# Reading a Mixed Greasy and Acidic Surface: Nanobody Mutations against Immunity Protein 10

## The chemical problem

The target is immunity protein 10 from a *Nesterenkonia* polymorphic toxin system; immunity proteins protect bacteria from their own kind's toxins. The sequence used here may be a single domain of it.

Target: MEALFSRHYVEWGDYEEVDDEVSRFFVVMGNFDCHGLQYRVEETQDEVAVAVITGTREGVNECTEEAVLGAIDVELENPVGVRDVVDLSQRL

The site combines two kinds of surface. F26, V27, V28, V68 and L69 offer greasy side chains on strands, with A67 beside them. Around them are acids: E11, D14, E65 and E66. A binder must therefore cover hydrophobic surface while also satisfying polar groups and negative charge.

The binder is a nanobody, numbered sequentially along the chain shown.

Starting binder: QVQLQESGGGLVQPGGSLRLSCAASGTDFSKNVMGWYRQAPGKERELVASIFSNGNTYYAESVEGRFTISRDNVKNTLYLQMNSLKPEDTAMYYCRDLNTGSWGQGTQVTVSS

Here is the predicted structure of the unmutated complex.
């Protein structure tokens, strides 16, 4: 996993199911040249709770401040099914 | 092939209001994330507000409570309602389709007494 610095949670705006094991979460984030994404996921019987993390890539100088749409694929133990998909960062 | 055309900018006094529009074509507007950016002289473009296809919105802290982003998926038009305008809101405002990365040409907003 790529190292990220100054890591913090960012609220995700939407998601889509890619397949039974992967859902893709969309965020507004900083430019990909300078910023990356990580995630945390907690699954229960009733919920899929996802937190998206952004931070600065190692060794990158001089970045534009332009925000972009980013996406991160989240691996799930079980299909989303009828469970609620919620933002885990609201609990941390 | 994506075309974005902004309108509605102008000169306004502090405390005034403007509504910006962005007509979109050549894109799947209703499914895409749309946003308004602005660029003041000597600064980089910054995101002001964005709206996801599900209706979720994001606002820069500097405009929260004063600006409202909205969309009309029938007319393929994005809006920005700007209230309580301040001199620091002076900038060129750009519409962007964040899925494609496409930009409009911009509309100037000038807030001055």
């Amino acid at each position: 996993m790529e190292a990220l610095f100054s890591r913090h949670y960012v609220e995700w705006g939407d998601y889509e199911e890619v397949d039974d094991e992967v859902s893709r979460f969309f965020v507004v984030m900083g430019n990909f040249d300078c910023h990356g994404l990580q995630y945390r996921v907690e699954e229960t019987q009733d919920e899929v709770a996802v937190a998206v993390i952004t931070g600065t890539r190692e060794g990158v100088n001089e970045c534009t401040e332009e925000a972009v749409l980013g996406a991160i694929d989240v691996e799930l133990e079980n299909p989303v099914g009828v469970r609620d998909v919620v933002d885990l960062s609201q609990r941390l | 092939q994506v075309q974005l055309q902004e309108s509605g900018g102008g000169l306004v006094q502090p405390g005034g209001s403007l509504r910006l529009s962005c007509a979109a074509s050549g894109t799947d507007f209703s499914k895409n994330v749309m946003g308004w950016y602005r660029q003041a002289p000597g600064k980089e473009r910054e995101l002001v507000a964005s709206i996801f296809s599900n209706g979720n919105t994001y606002y820069a802290e500097s405009v929260e409570g004063r600006f409202t982003i909205s969309r009309d998926n029938v007319k393929n038009t994005l809006y920005l309602q700007m209230n309580s305008l301040k001199p620091e809101d002076t900038a060129m405002y750009y519409c962007r389709d964040l899925n494609t990365g496409s930009w409009g040409q911009g509309t100037q907003v000038t807030v001055s007494s």

In the starting model, binder F52 in CDR2 covers target G13, F26, V28 and L69, while V33 in CDR1 and L98 in CDR3 both rest against L69. Framework L47 touches A67, and Y37 hydrogen-bonds to that residue's backbone. The polar work falls to N54 and N56, which both hydrogen-bond to the backbone of G13, N54 also engaging D14, and to R96, which forms a salt bridge with E66 and a hydrogen bond to the backbone of A67.

Every structure and every binding effect described below is a computer prediction; none has been measured. Each round starts from the current lead, which changes only when a variant is predicted to bind better.

## F52→Q + L98→V

The F52→Q + L98→V variant is built from the starting binder, the first lead. Toward the target, it is predicted to be much the weaker binder, and the lead stays. F52 supplies broad contact with G13, F26, V28 and L69, and L98 adds to the cover on L69. With both replaced, the model finds no reliable placement for either new side chain. Glutamine is polar where phenylalanine was greasy, which probably suits F26 and V28 poorly, but the pair cannot be separated here.

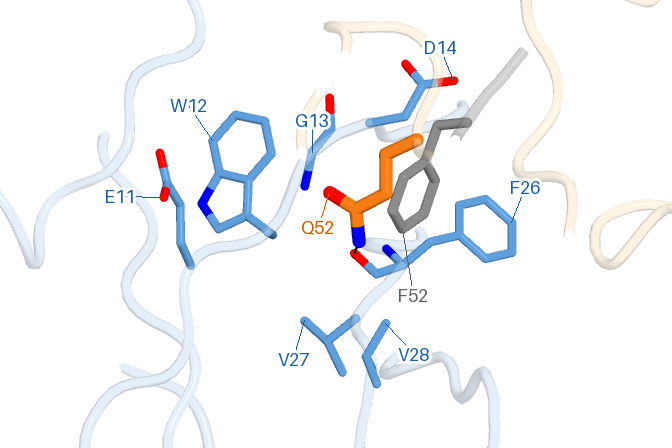
Close-up of F52→Q near target residues G13, F26 and V28, with the old side chain gray, the new one orange and the target's residues blue. Only one of the repeated predictions is pictured each time, with dashes for its possible hydrogen bonds; the description keeps to bonds found in a majority of the models.

## L98→V

The L98→V variant's engagement with the target likely fades, a plain loss, and the lead is unchanged. The shorter V98 still reaches L69 and adds F26, but the pose shifts. V33 exchanges L69 for D14 and F26, L47 moves from A67 to V68, and Y37 loses its hydrogen bond to the backbone of A67. Valine's smaller size may be the root of this. Because this mutation alone is predicted to cost less than the previous pair, F52→Q probably did harm of its own there.

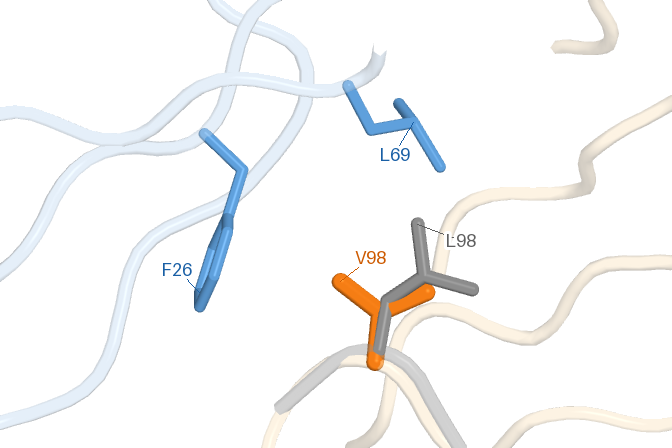
Close-up of L98→V near target residues F26 and L69, with the old binder laid onto the new pose.

## L98→F + G101→E

The L98→F + G101→E variant has been scored against the current lead, and its predicted binding is judged far worse; the lead stays. L98 rests against L69, whereas G101, also in CDR3, has no lasting contact with the target. In the variant, neither F98 nor E101 can be placed with confidence. Glutamate adds negative charge to a binder facing several acids, a plausible handicap, though the larger F98 could equally be responsible.

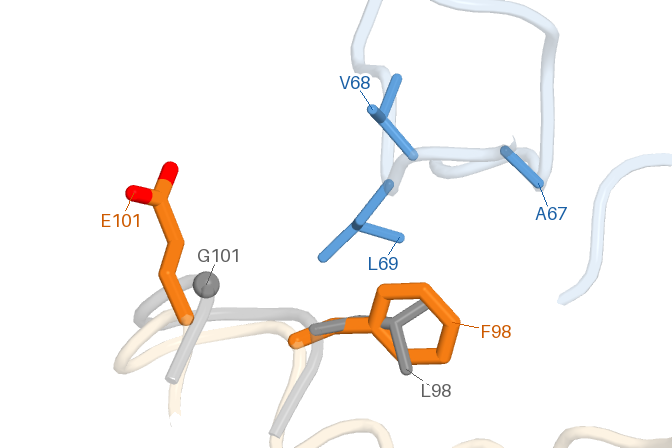
Close-up of L98→F and G101→E near target residues A67, V68 and L69.

## F52→R + S53→A

The F52→R + S53→A variant's predicted binding to the target underperforms the current lead by a wide margin, so nothing is carried forward. Here F52 again gives up its contacts with G13, F26, V28 and L69, while its CDR2 neighbor S53 had only a marginal touch on D14. The model trusts no position for R52 or A53. Arginine might in principle answer a nearby acid, but its charge probably fits poorly in a place where F52 met greasy side chains. The share due to S53→A is unknown.

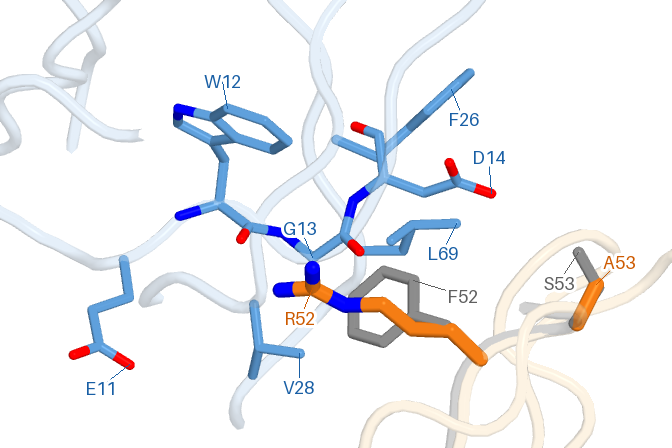
Close-up of F52→R and S53→A near target residues G13, D14, F26 and L69, with the variant laid onto the earlier design's pose.

## G101→R

The G101→R variant is built from the current lead. Toward the target, it is predicted to be the weaker binder, and the lead stays. Neither the original glycine nor R101 holds a lasting contact, so the change shows itself elsewhere. As the pose shifts, V33 gains F26, and Y37 gains V68 and a hydrogen bond to the backbone of L69 in place of the one to A67. N54, however, loses both its hydrogen bond and its packing with D14. Swapping the smallest residue for a bulky one may have forced this rearrangement.

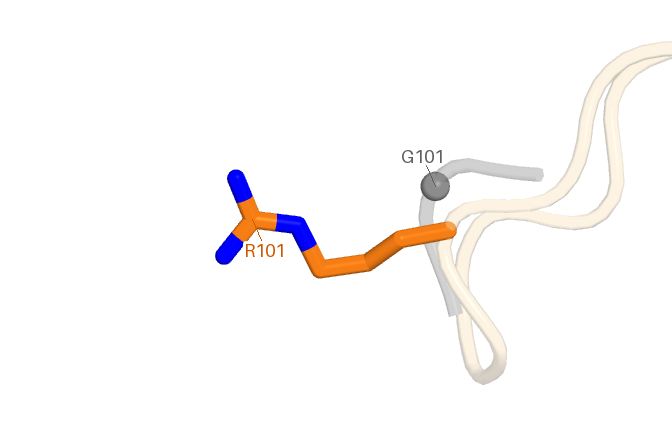
Close-up of G101→R, with the old binder laid onto the new pose and no target residue close enough to be drawn.

## V33→M + N56→S

The V33→M + N56→S variant's engagement with the target likely fades sharply, and the lead is kept. V33 touches L69 from CDR1; N56, in CDR2, hydrogen-bonds to the backbone of G13. Both contacts disappear from the prediction, with no dependable pose for M33 or S56. Serine is polar but shorter than asparagine, so it may not reach G13. Methionine's extra length is another possible cause, and this pair does not tell them apart.

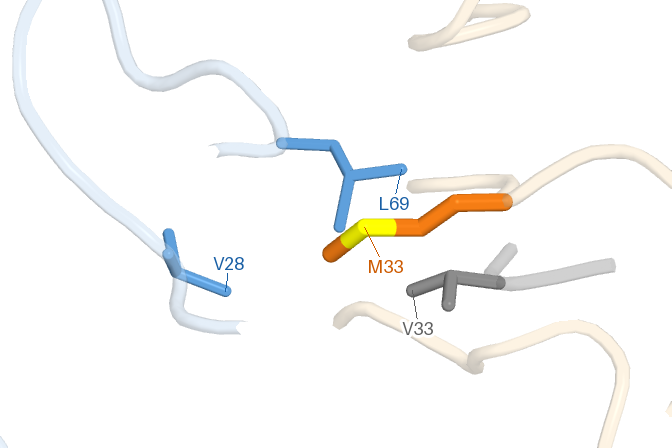
Close-up of V33→M near target residues V28 and L69.

## T57→A

The T57→A variant has been scored against the current lead, and its predicted binding is judged better. It becomes the new lead, and A57 is carried forward. Neither T57 nor A57, in CDR2, has a steady contact with the target, and no contact change accounts for the gain. The contacts simply leave this result unexplained.

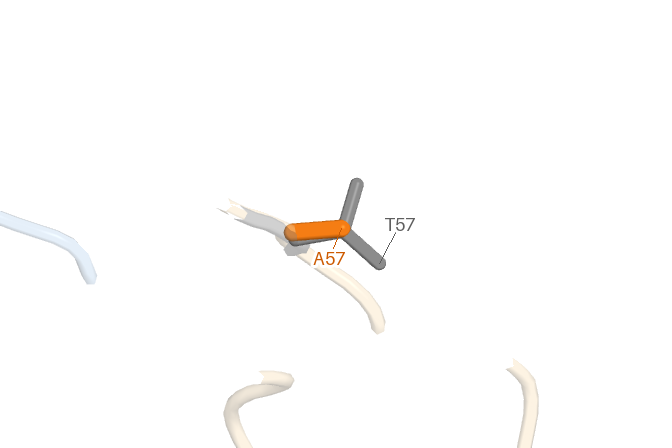
Close-up of T57→A, with no target residue close enough to be drawn.

## V33→I

The V33→I variant's predicted binding to the target underperforms the current lead by a wide margin, and the lead stays. V33 rests against L69, and the change adds only a little greasy bulk, yet I33 has no trustworthy placement. The chemistry is hardly altered, so size is the likelier problem: in this pose there may be little room to spare near L69.

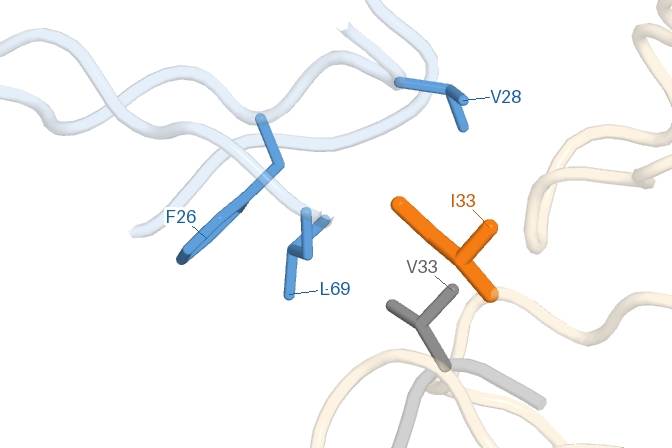
Close-up of V33→I near target residues F26, V28 and L69.

## R96→K

The R96→K variant is built from the current lead. Toward the target, it is predicted to be by far the weaker binder, and R96 is retained. This CDR3 arginine forms a salt bridge with E66. Lysine keeps the positive charge, yet K96 makes no lasting contact with the target. Charge alone therefore seems insufficient here; the different size and shape of arginine's side chain may matter too.

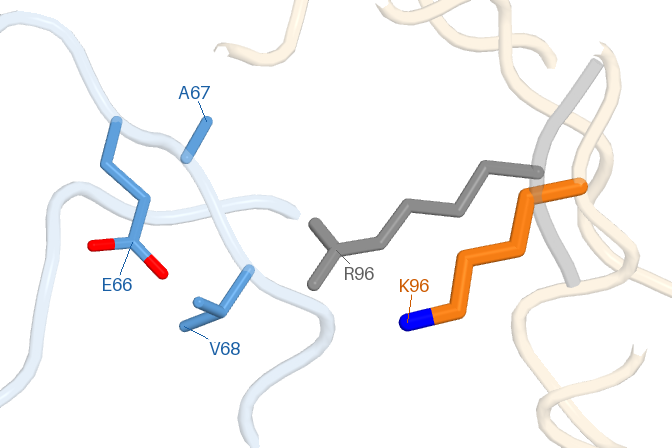
Close-up of R96→K near target residues E66, A67 and V68.

## L98→D

The L98→D variant's engagement with the target likely fades severely, leaving the lead as it was. L98 covers part of L69, a purely greasy contact. D98 is shorter and negatively charged, and the model gives it no credible position. An acid is a poor partner for leucine, and the acidic surroundings probably make it less welcome still.

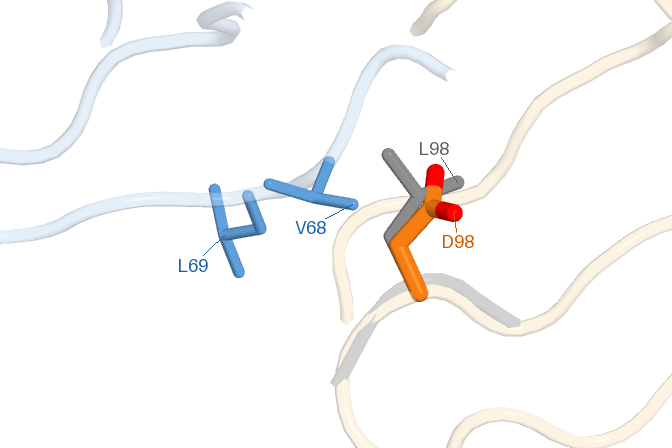
Close-up of L98→D near target residues V68 and L69, with the variant laid onto the earlier design's pose.

## V33→H

The V33→H variant has been scored against the current lead, and its predicted binding is judged worse, though not drastically so. The lead stays. H33 keeps the contact with L69 and adds one with D14, while F52 gains D14 but gives up L69. The interface thus moves partly from greasy surface toward an acid. Histidine's polarity may make it a less suitable cover for L69 than valine.

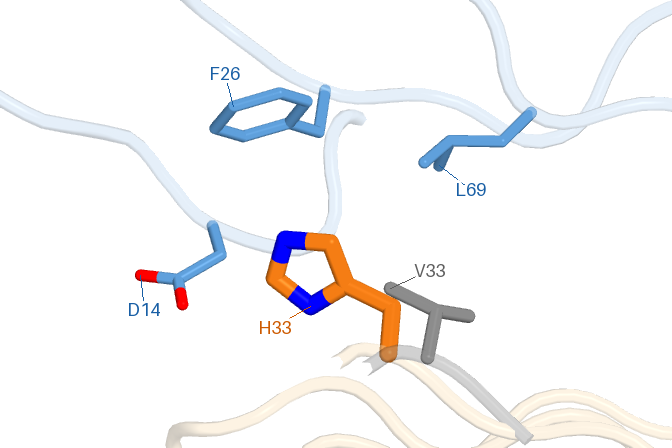
Close-up of V33→H near target residues D14, F26 and L69.

## N56→D

The N56→D variant's predicted binding to the target falls far below that of the current lead, so N56 remains. Asparagine hydrogen-bonds to the backbone of G13, and that contact is missing once aspartate takes its place, D56 having no confident pose. The two side chains are nearly the same size, so the new negative charge is the likely culprit, with the target's E11 and D14 on either side of G13 in sequence.

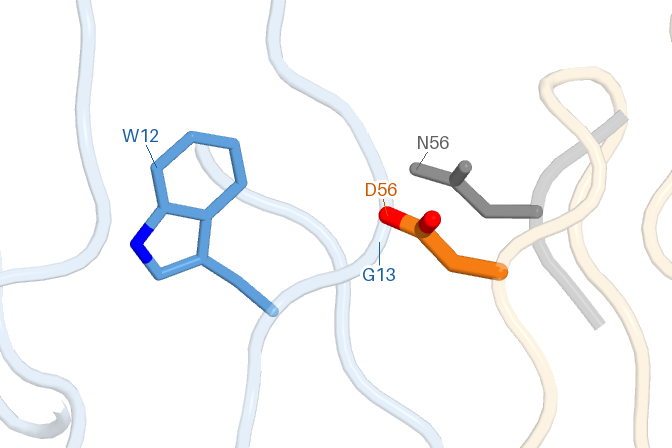
Close-up of N56→D near target residues W12 and G13.

## V33→M + N56→S with A57 in place

The V33→M + N56→S variant is built from the current lead, which now carries A57. Toward the target, it is again predicted to be much the weaker binder, and the lead stays. V33's contact with L69 and N56's hydrogen bond to the backbone of G13 are both lost, and neither replacement settles into a reliable position. The A57 background does not rescue the pair. Serine's shorter reach remains a possible reason, still untested on its own.

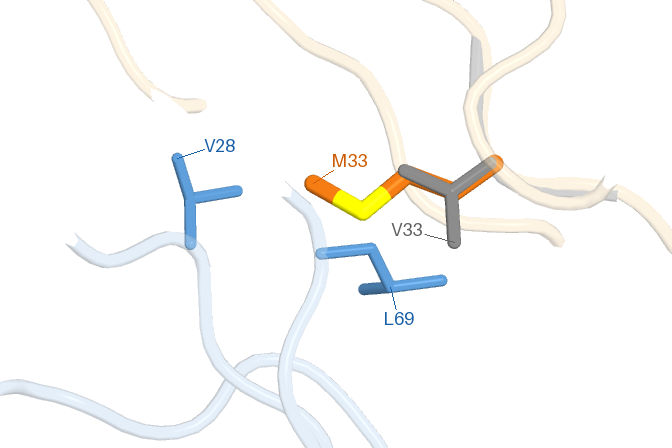
Close-up of V33→M near target residues V28 and L69, with the variant laid onto the earlier design's pose.

## N54→E + L98→K

The N54→E + L98→K variant's engagement with the target likely fades by a large measure, and neither mutation is kept. N54 hydrogen-bonds to D14 and to the backbone of G13, while L98 covers L69. No secure placement emerges for E54 or K98. Glutamate would set a negative charge where N54 met the acid D14, so repulsion is a reasonable suspicion, but lysine's charge beside L69 may contribute as well.

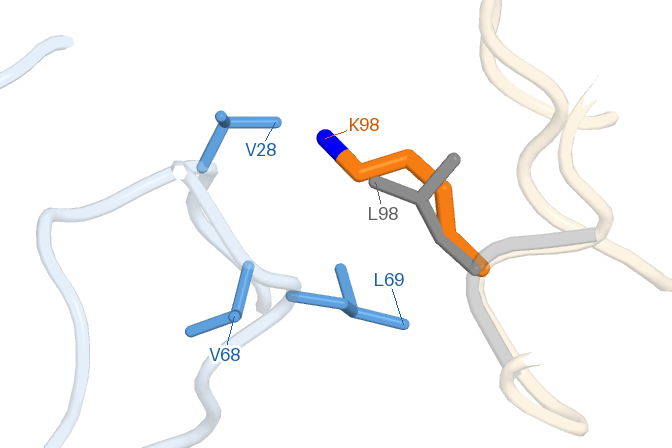
Close-up of L98→K near target residues V28, V68 and L69, with the variant laid onto the earlier design's pose.

## S53→Y + R96→W

The S53→Y + R96→W variant has been scored against the current lead, and its predicted binding is judged far worse; the lead is unchanged. In this lead S53 hydrogen-bonds to D14, and R96 holds its salt bridge with E66. Y53 and W96 both lack a believable pose. Tryptophan carries no charge and cannot replace that salt bridge, which probably hurts, though the bulkier Y53 may share the blame.

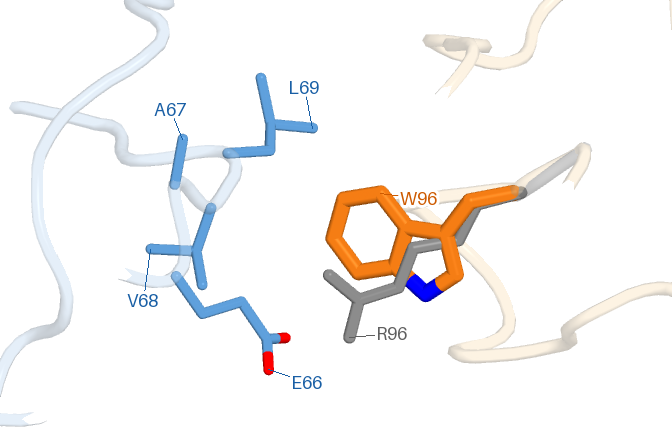
Close-up of R96→W near target residues E66, A67, V68 and L69, with the variant laid onto the earlier design's pose.

## S50→V + Y58→L

The S50→V + Y58→L variant's predicted binding to the target outperforms the current lead. Both CDR2 mutations are carried forward. Y58 had no lasting contact, whereas L58 covers E11, W12, G13, V27 and V28. V50 has only fleeting contact with V28 and L69. The pose shifts: L47 gains V28, and framework E44 and E46 come up against E66, while V33 loses L69, Y37 its hydrogen bond to the backbone of A67, and F52 its contact with V27. The new greasy contact at L58 plausibly outweighs these losses, but the two mutations were not tested apart.

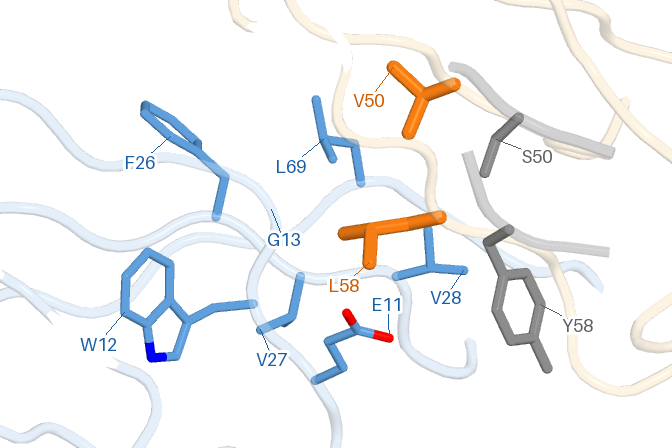
Close-up of Y58→L and S50→V near target residues E11, G13, V27 and V28.

## V33→I + L98→Y

The V33→I + L98→Y variant is built from the current lead. Toward the target, it is predicted to be the stronger binder, and both mutations are carried forward. In the shifted pose V33 had no steady contact and L98 only a slight one with L69. Now I33 rests against F26, Y98 lies firmly against L69, and V50 also gains L69. Larger side chains probably fill space that the new pose left open. I33 was predicted to be harmful in the earlier pose, so its effect appears to depend on its surroundings; how the gain divides between the two is unknown.

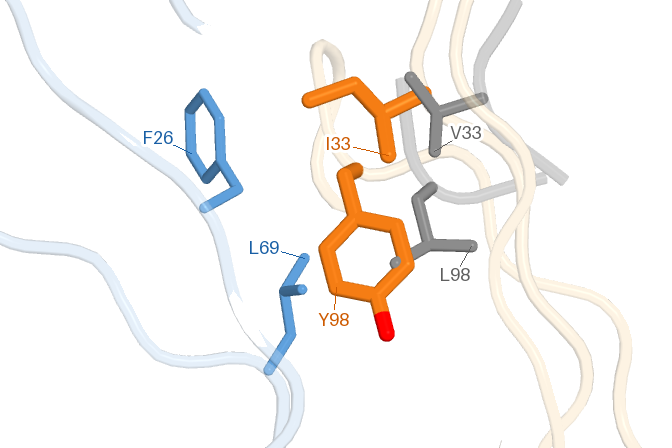
Close-up of L98→Y and V33→I near target residues F26 and L69.

## N56→D + L58→I

The N56→D + L58→I variant's engagement with the target likely fades heavily, and the lead stays. N56 both touches G13 and hydrogen-bonds to its backbone; L58 covers E11, G13, V27 and V28. Neither D56 nor I58 has a dependable position. Aspartate's negative charge is again the likely problem, since N56→D alone was predicted to be just as damaging in kind. Whether isoleucine could replace L58 remains open.

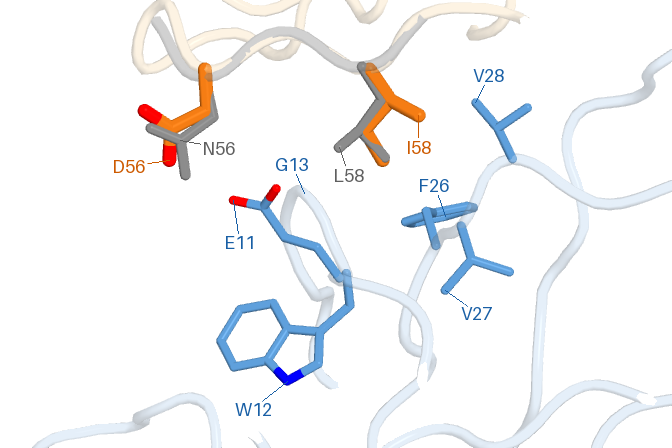
Close-up of L58→I and N56→D near target residues E11, G13, V27 and V28, with the variant laid onto the earlier design's pose.

## The final lead

The best design overall carries V33→I, S50→V, T57→A, Y58→L and L98→Y, and is predicted to bind far better than the starting binder.

Final binder: QVQLQESGGGLVQPGGSLRLSCAASGTDFSKNIMGWYRQAPGKERELVAVIFSNGNALYAESVEGRFTISRDNVKNTLYLQMNSLKPEDTAMYYCRDYNTGSWGQGTQVTVSS

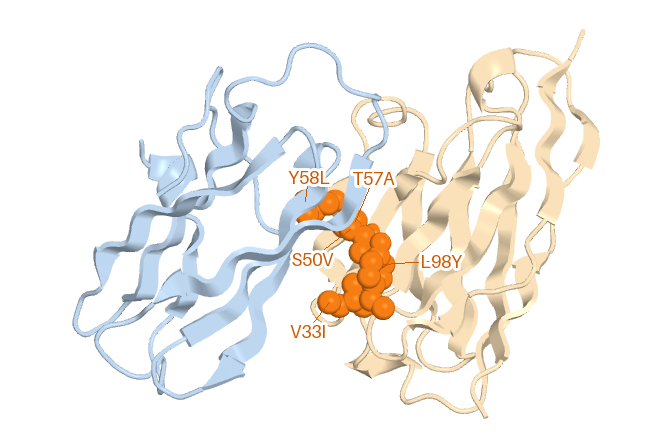
The whole final complex, with the target in pale blue, the binder in pale orange and the side chains that differ from the start as orange spheres.

## What this target wants from a binder

The predictions favor a greasy core with precise polar contacts at its edge. F52 should stay aromatic, as far as two paired replacements can show: it covers G13, D14 and F26 in the final model, and both polar substitutes appeared in much weaker variants. Leucine at 58 looks valuable against V27 and V28, and L47 supports it across V28, A67, V68 and L69. Valine at 50 adds contact with L69, though its separate worth is untested.

Positions 33 and 98 depend on the pose. Isoleucine at 33 and tyrosine at 98 suit the final arrangement together, whereas in the earlier one isoleucine alone was predicted to be harmful. At 98, valine and aspartate each weakened the prediction by themselves; phenylalanine and lysine failed only in company, so their own effects are uncertain.

At the polar edge, the predictions favor asparagine at 56, hydrogen-bonding to the backbone of G13, and argue clearly against aspartate there. N54 serves both G13 and D14, and the one variant with glutamate in its place fared badly, though alongside L98→K. Arginine at 96 was favored over lysine, but that test predates the final pose, in which R96 is no longer among the main contacts. E44 and E46 now sit against the acid E66, a possible weak spot that no round examined.

Above all, the predictions advise against adding negative charge near G13 and D14, against placing charge on the greasy surface, and against bulk at G101, where arginine disturbed the pose. Alanine at 57 is favored too, for reasons the contacts do not reveal.